# Reading substitutions in a minibinder against an HNH nuclease domain-containing protein

Target, an HNH nuclease domain-containing protein or one domain of it: MEIWRVVTSNNNYLVSNLGKIRHKKKKKALVPVYDKDGYQTVKLYRNGKYKTVKVHRIVAFEFCKGYDETKEVDHINRIRNDNRAVNLQWLTHAQNNARKAEHGK

Starting minibinder: EDEDDPQSDAGLARMLQLKADRAKAAGEPVTRSTLRHFMAFLMRMAGLDPKANSGLLDRLVDALLASQ

A model of the two together, with the target as the first chain:
């Protein structure tokens, strides 16, 4: 049940609800690189430049409700490379802190 | 203007319209506030500072609202 949407900010790429990103002209998904915090990143090309973007932010922007400039993406199961849309949500800093306290962090 | 240029007015308008359509289809309210947040995200992804481009941001948001 994989669903693909055009990445709103870069129409040369598609993003799936399973956390995959691919160029619209290629069949294979991009291979992500992990940042120092364990988040998946990819480089997207447009207008002669590459821009590094976090996979979870792209997935959440295209598949999750409630985006607000003040919110961050939360991984519901706390696994940072599990970027399926069903595992992502937009939370305020306060909500994020409440989840950390709930988990004993 | 080139609709495929994410820094052009046409490109930004196309991106905002696509996001607004998706939000509406998902049952999310499409208000001036939500459109401003969407446009800010899209401008940043295109390499534009939303604060430096606040006039354009508001004009594109207003144009979309008027077209509803």
């Amino acid at each position: 049940m994989e669903i693909w949407r055009v990445v709103t900010s870069n129409n040369n790429y598609l993003v799936s609800n399973l956390g995959k990103i691919r160029h619209k002209k290629k069949k294979k998904a991009l291979v992500p690189v992990y940042d120092k915090d364990g988040y998946q990143t990819v480089k997207l090309y447009r207008n002669g430049k590459y821009k590094t973007v976090k996979v979870h932010r792209i997935v959440a922007f295209e598949f999750c409700k409630g985006y607000d400039e003040t919110k961050e993406v939360d991984h519901i199961n706390r696994i940072r490379n599990d970027n399926r849309a069903v595992n992502l949500q937009w939370l305020t800093h306060a909500q994020n802190n409440a989840r950390k306290a709930e988990h004993g962090k | 203007e080139d609709e495929d240029d994410p820094q052009s007015d046409a490109g930004l308008a196309r991106m905002l319209q696509l996001k607004a359509d998706r939000a509406k289809a998902a049952g999310e309210p499409v208000t001036r506030s939500t459109l401003r947040h969407f446009m800010a995200f899209l401008m940043r992804m295109a390499g534009l500072d939303p604060k430096a481009n606040s006039g354009l941001l508001d004009r594109l948001v207003d144009a979309l609202l008027a077209s509803q």

The binder's opening loop lies near target N11, R46 and N47. Helix 1 runs past target T8, F61 and E62, while helix 2 covers S9, F61 and the Y67–E69 loop.

Every complex here is modelled, and every binding outcome is a prediction rather than a measurement. Substitutions are all in the binder. Each mutant is compared with the working design, the best so far.

## D4V, D5E, E28Q

Problem: In the opening loop, D4 hydrogen-bonds to target N11 and R46, and D5 grazes target N47. Loop residue E28 contacts target K65 and G66. Should we expect these substitutions to change binding?

Solution: Yes, greatly for the worse. No reliable pose emerges, so the cause is unclear.

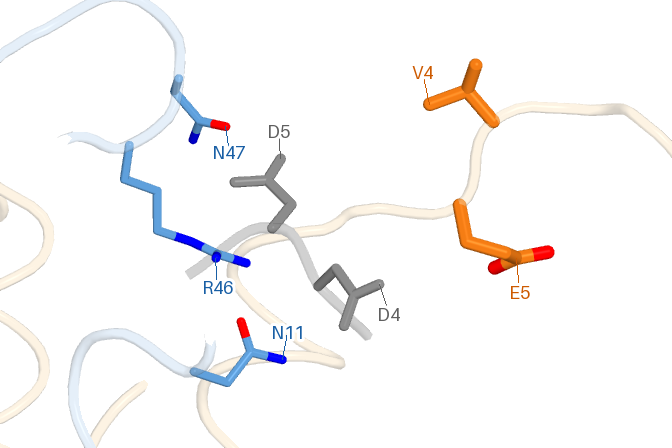
D4V and D5E overlaid on the earlier pose, with old side chains gray, new ones orange and target N11, R46 and N47 blue. Each close-up shows one of several predicted models, with close polar atoms joined by dashes; a bond that most other predictions lack is treated as absent in the text.

## R14L, R22Y, E28R

Problem: On helix 1, R14 touches target N11, while R22 salt-bridges to target E62 and hydrogen-bonds to V6 and T8. E28 meets target K65. Is this mutant predicted to be less sticky?

Solution: Yes, much less, and its placement is uncertain. Tyrosine cannot supply R22's charge, one possible cause.

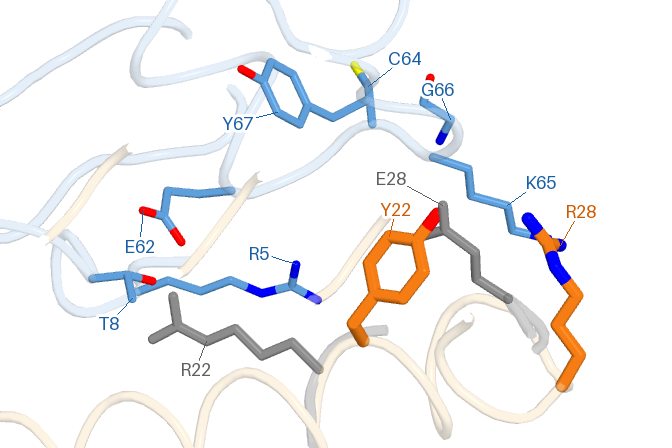
R22Y and E28R overlaid on the earlier pose near target E62 and K65.

## R14L, M15S, K19W

Problem: Along helix 1, R14 meets target N11, M15 lies against T8 and S9, and K19 contacts F61, hydrogen-bonding to its backbone. True or false: predicted binding weakens.

Solution: True, sharply. Without a dependable pose, lost packing and misplaced bulk are only suspects.

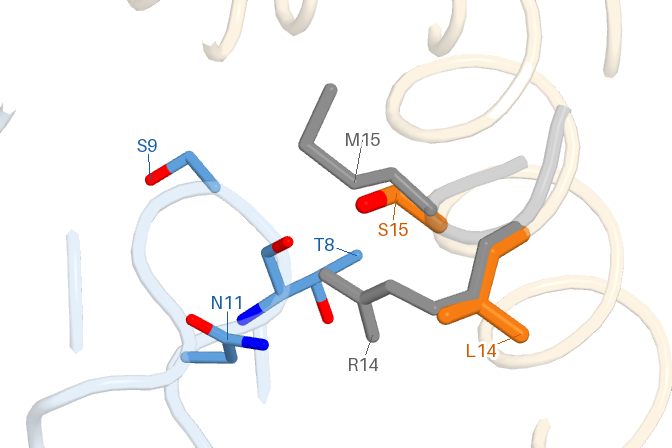
M15S and R14L overlaid on the earlier pose near target T8, S9 and N11.

## H37N, F41V, R44M

Problem: On helix 2, H37 hydrogen-bonds to target D68 and E69, F41 rests on F61 and Y67, and R44 pairs with E69. Is the prediction a gain or a loss?

Solution: Seemingly a large loss, with no convincing complex. Removing rings and a charge together probably strips this helix of its grip.

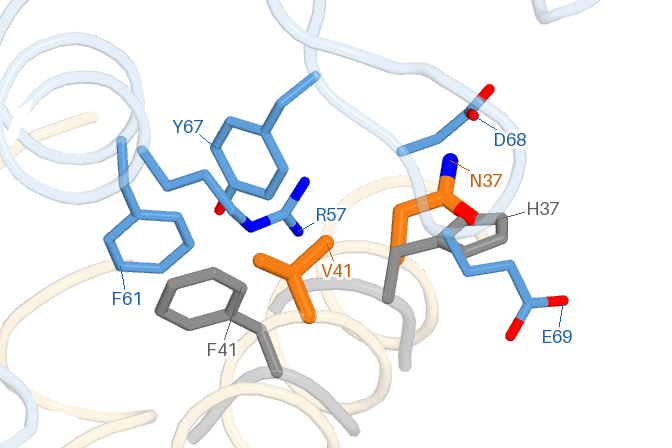
F41V and H37N beside target F61, Y67, D68 and E69.

## L18M, H37Y, R44E

Problem: Helix 1's L18 touches target T8, H37 hydrogen-bonds to target D68 and E69, and R44 salt-bridges to E69. Should we expect binding to stay intact?

Solution: No, it worsens. M18 only brushes target T8, and Y37 keeps its packing without the hydrogen bonds. E44 pairs with target R57 instead, apparently too little compensation.

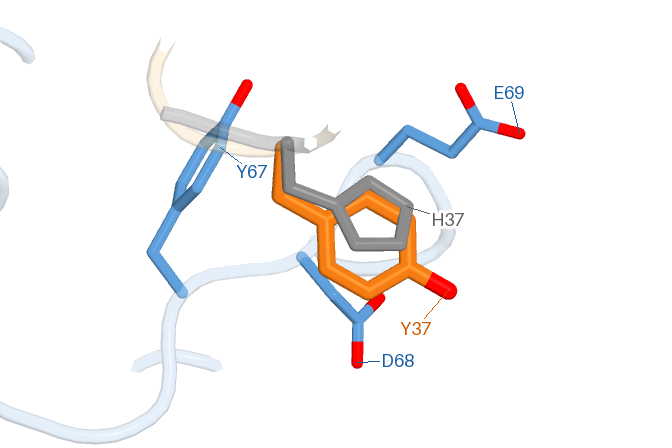
H37Y beside target Y67, D68 and E69.

## F38W, L42F

Problem: On helix 2, F38 lies against target F61 and Y67, and L42 against T8, S9 and F61. Does the modelled binder become less sticky?

Solution: No, stickier, and this becomes the working design. W38 keeps target F61 but leaves Y67, while F42 retains leucine's partners. Larger rings may fill the space around F61 better, though neither substitution is tested alone.

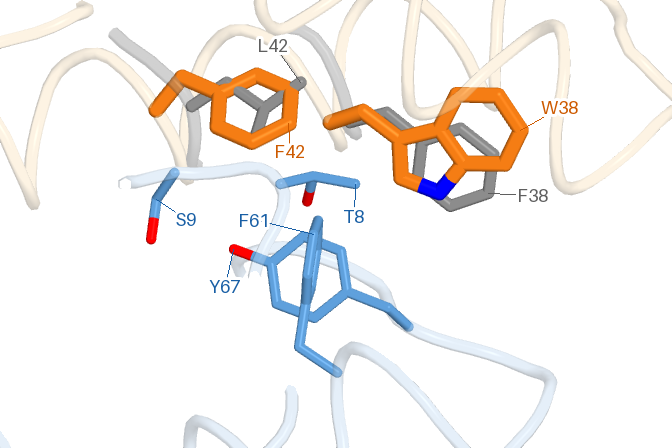
L42F and F38W beside target T8, S9, F61 and Y67.

## K19R, F41Y, R44K

Problem: K19 hydrogen-bonds to target F61's backbone, F41 sits against F61 and Y67, and R44 salt-bridges to E69. True or false: predicted binding weakens.

Solution: False, it strengthens, and all three carry forward. R19 trades its hydrogen bond for packing that spans target T8 and F61. Y41 keeps its aromatic partners, and K44 bonds to target E69's backbone. Preserving charges and ring while adjusting their shapes may improve the fit.

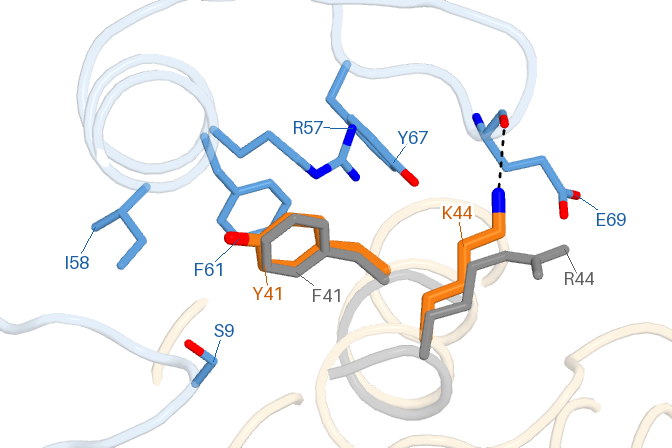
F41Y and R44K near target R57, F61, Y67 and E69.

## R19K, H37S

Problem: R19 spans target T8 and F61. H37 lies along target Y67 and D68, hydrogen-bonding to D68 and E69's backbone. Do you predict a gain or a loss?

Solution: Seemingly a loss. K19 regains its bond to target F61's backbone but leaves T8. S37 touches only target Y67, probably being too short for histidine's hydrogen bonds.

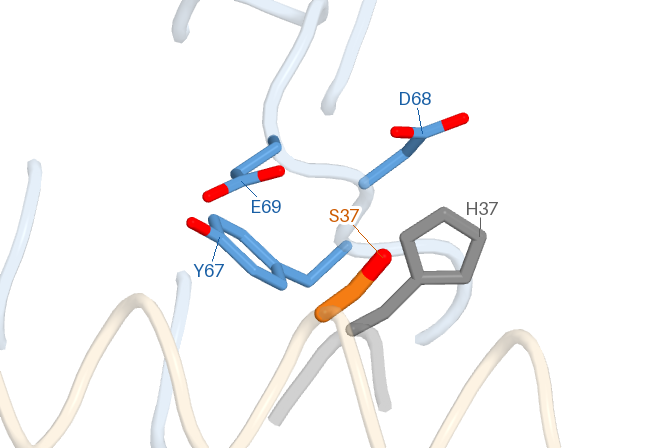
H37S beside target Y67, D68 and E69.

## R14W, R22K, Y41N

Problem: R14 skims target N11, R22 pairs with E62, and Y41 rests on F61 and Y67. Should we expect binding to change?

Solution: Yes, much for the worse, with no settled pose. As with F41V, losing the ring at binder position 41 is a plausible contributor.

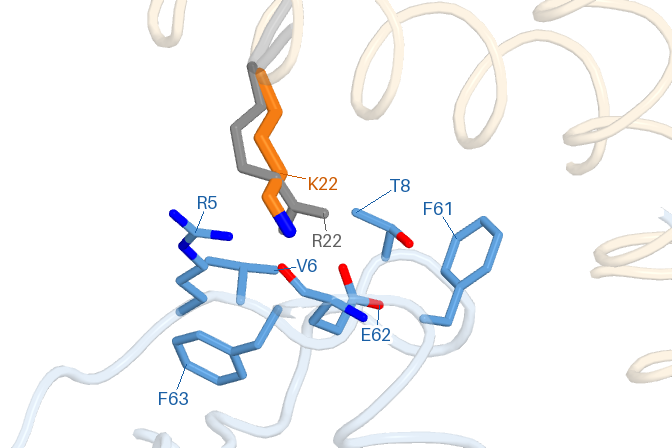
R22K overlaid on the earlier pose near target R5, F61 and E62.

## P6A, R19N, A40N

Problem: Loop residue P6 touches target R46 and N47, R19 spans T8 and F61, and helix 2's A40 meets E69. Is the mutant predicted to be less sticky?

Solution: Yes, far less, and it cannot be placed confidently. Asparagine lacks R19's reach and alanine loosens the loop, so either may matter.

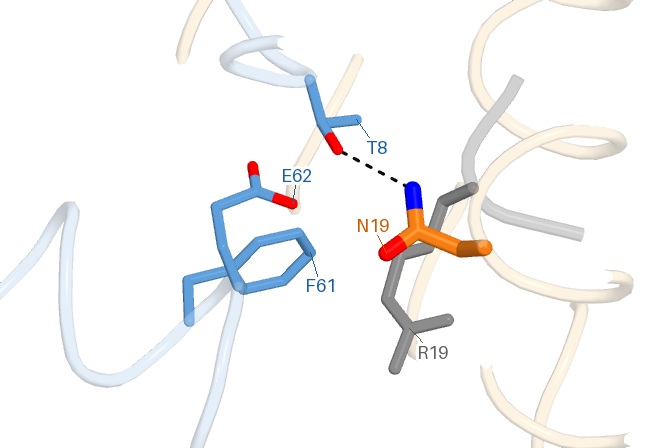
R19N beside target T8, F61 and E62.

## M15T, G47A

Problem: M15 rests on target S9, and G47, just beyond helix 2, grazes target K51. True or false: predicted binding weakens.

Solution: True, greatly. T15 only skims target T8, S9 and R46, while A47 still grazes K51. R19 and R22 also lose contacts. Short, branched threonine may unsettle helix 1, and alanine may strain a turn suited to glycine.

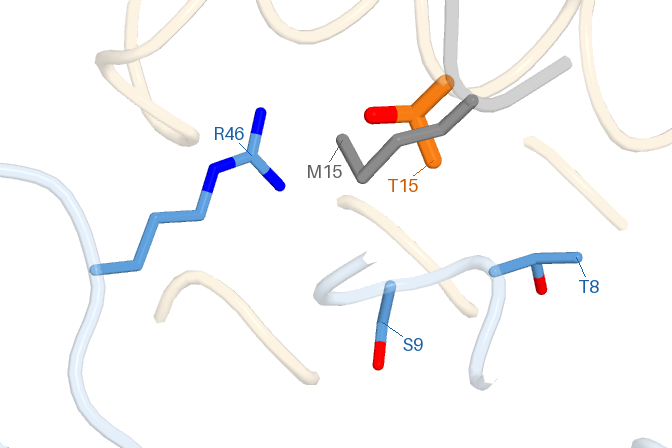
M15T beside target T8, S9 and R46.

## R14N, R19L, F42I

Problem: R14 brushes target N11, R19 lies across T8 and F61, and F42 covers T8, S9 and F61. Is a gain or a loss predicted?

Solution: Seemingly a heavy loss, without a trustworthy pose. L19 drops a long, charged side chain, and I42 branches nearer the backbone than leucine or phenylalanine. Either might spoil the packing.

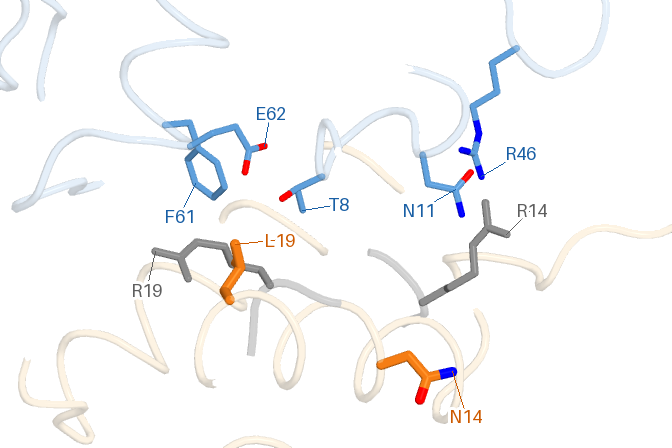
R19L and R14N near target T8, N11 and F61.

## H37Y, P50H

Problem: H37 hydrogen-bonds to target D68 and E69's backbone, and loop residue P50 barely reaches E69. Should we expect binding to stay intact?

Solution: No, it declines. Both new rings touch target E69, but H37's hydrogen bonds vanish, as does K44's bond to E69. This acidic loop seems to need polar partners more than added bulk.

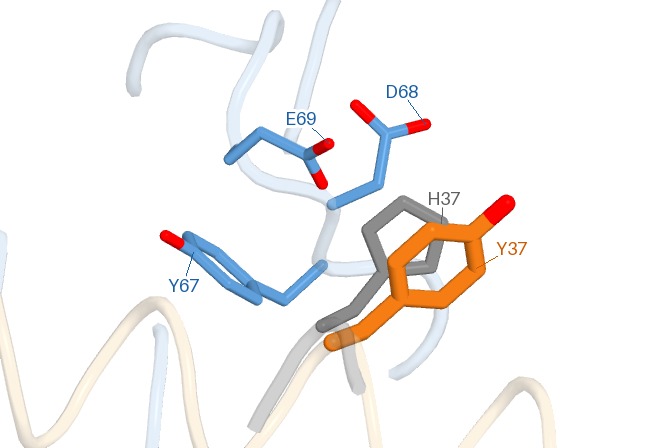
H37Y beside target Y67, D68 and E69.

## D4Q, F42Y

Problem: D4 makes a backbone hydrogen bond with target R46, and F42 covers target T8, S9 and F61. Does the modelled binder become less sticky?

Solution: Yes, much less. Q4 has no lasting contact, while Y42 keeps its packing and adds a hydrogen bond to target T8. The lost loop contact or the cost of burying a hydroxyl could outweigh that bond.

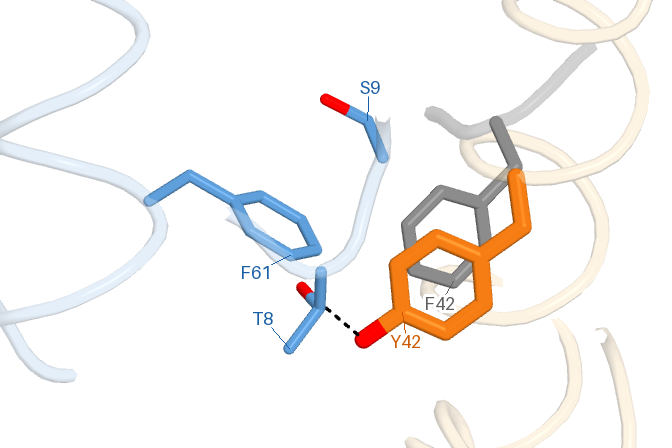
F42Y beside target T8, S9 and F61.

## D5N, Q7K, Y41W

Problem: D5 skims target R46 and N47, loop residue Q7 has no regular partner, and Y41 rests on target F61 and Y67. True or false: predicted binding weakens.

Solution: False, it strengthens, giving a new working design. W41 extends its packing to target R57, and K44 forms a salt bridge with E69. N5 changes little, and K7 approaches the like-charged target K49. The broader ring is the likeliest contributor, though it is not isolated.

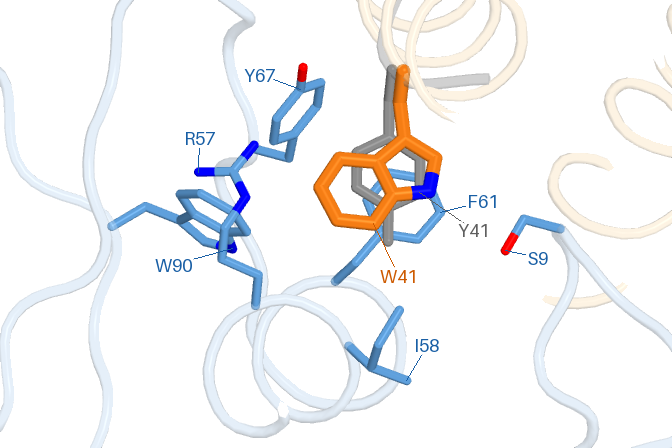
Y41W among target R57, F61, Y67 and W90.

## R19L, R22Y, W38D

Problem: R19 spans target T8 and F61, R22 pairs with E62, and W38 leans on F61. Do you predict a gain or a loss?

Solution: Seemingly a large loss, with no credible pose. Removing positive charge near target E62 and putting an acid against F61's ring could both hurt.

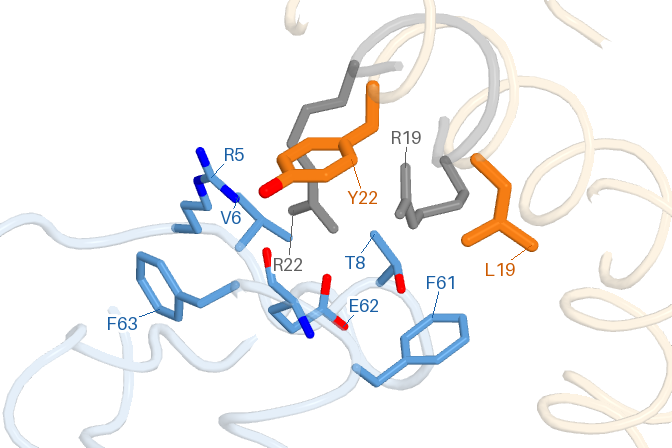
R22Y and R19L overlaid on the earlier pose near target T8, F61 and E62.

## E3D, N5A, R22K

Problem: Loop residue E3 makes a backbone hydrogen bond with target R46, and N5 grazes R46 and N47. R22 lies against target R5 and E62, salt-bridging to the latter. Should we expect binding to change?

Solution: Yes, greatly for the worse. D3 and A5 keep their contacts, though P6 leaves target N47. K22 retains the salt bridge but shifts toward target V6 and T8. These modest changes do not clearly explain the drop.

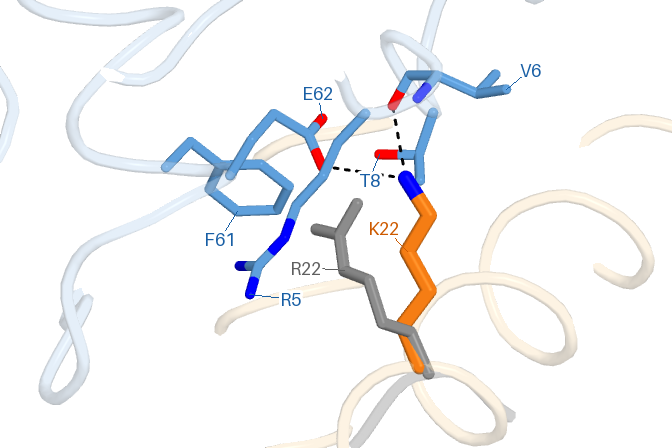
R22K beside target R5, V6, T8 and E62.

## The best design

The best design carries D5N, Q7K, K19R, F38W, F41W, L42F and R44K. It has a confidently modelled interface and is predicted to bind far better than the start.

Final sequence: EDEDNPKSDAGLARMLQLRADRAKAAGEPVTRSTLRHWMAWFMKMAGLDPKANSGLLDRLVDALLASQ

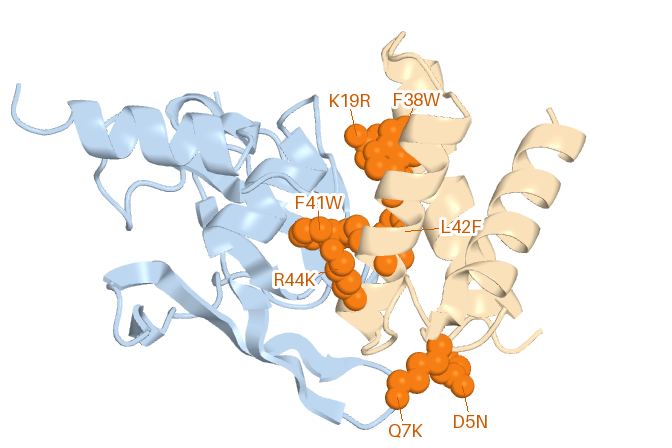
The final complex, target pale blue and binder pale orange, with side chains that differ from the start as orange spheres.

## What this target wants

The predictions favor large aromatic side chains around target F61: tryptophan at binder positions 38 and 41 and phenylalanine at 42. On helix 1, they favor methionine at 15 against target S9, arginine at 19 across T8 and F61, and arginine at 22 paired with E62. The target's D68–E69 loop suits hydrogen-bonding histidine at binder position 37 and a positive charge at 44. The binder's opening loop fares best with D4 and P6 kept beside target R46.

The predictions argue against shrinking binder residue 41, shortening 15, removing the charge at 19 or 44, placing isoleucine or tyrosine at 42, and replacing H37 or R22, even with lysine at 22. Because substitutions come in groups, each preference is an inference.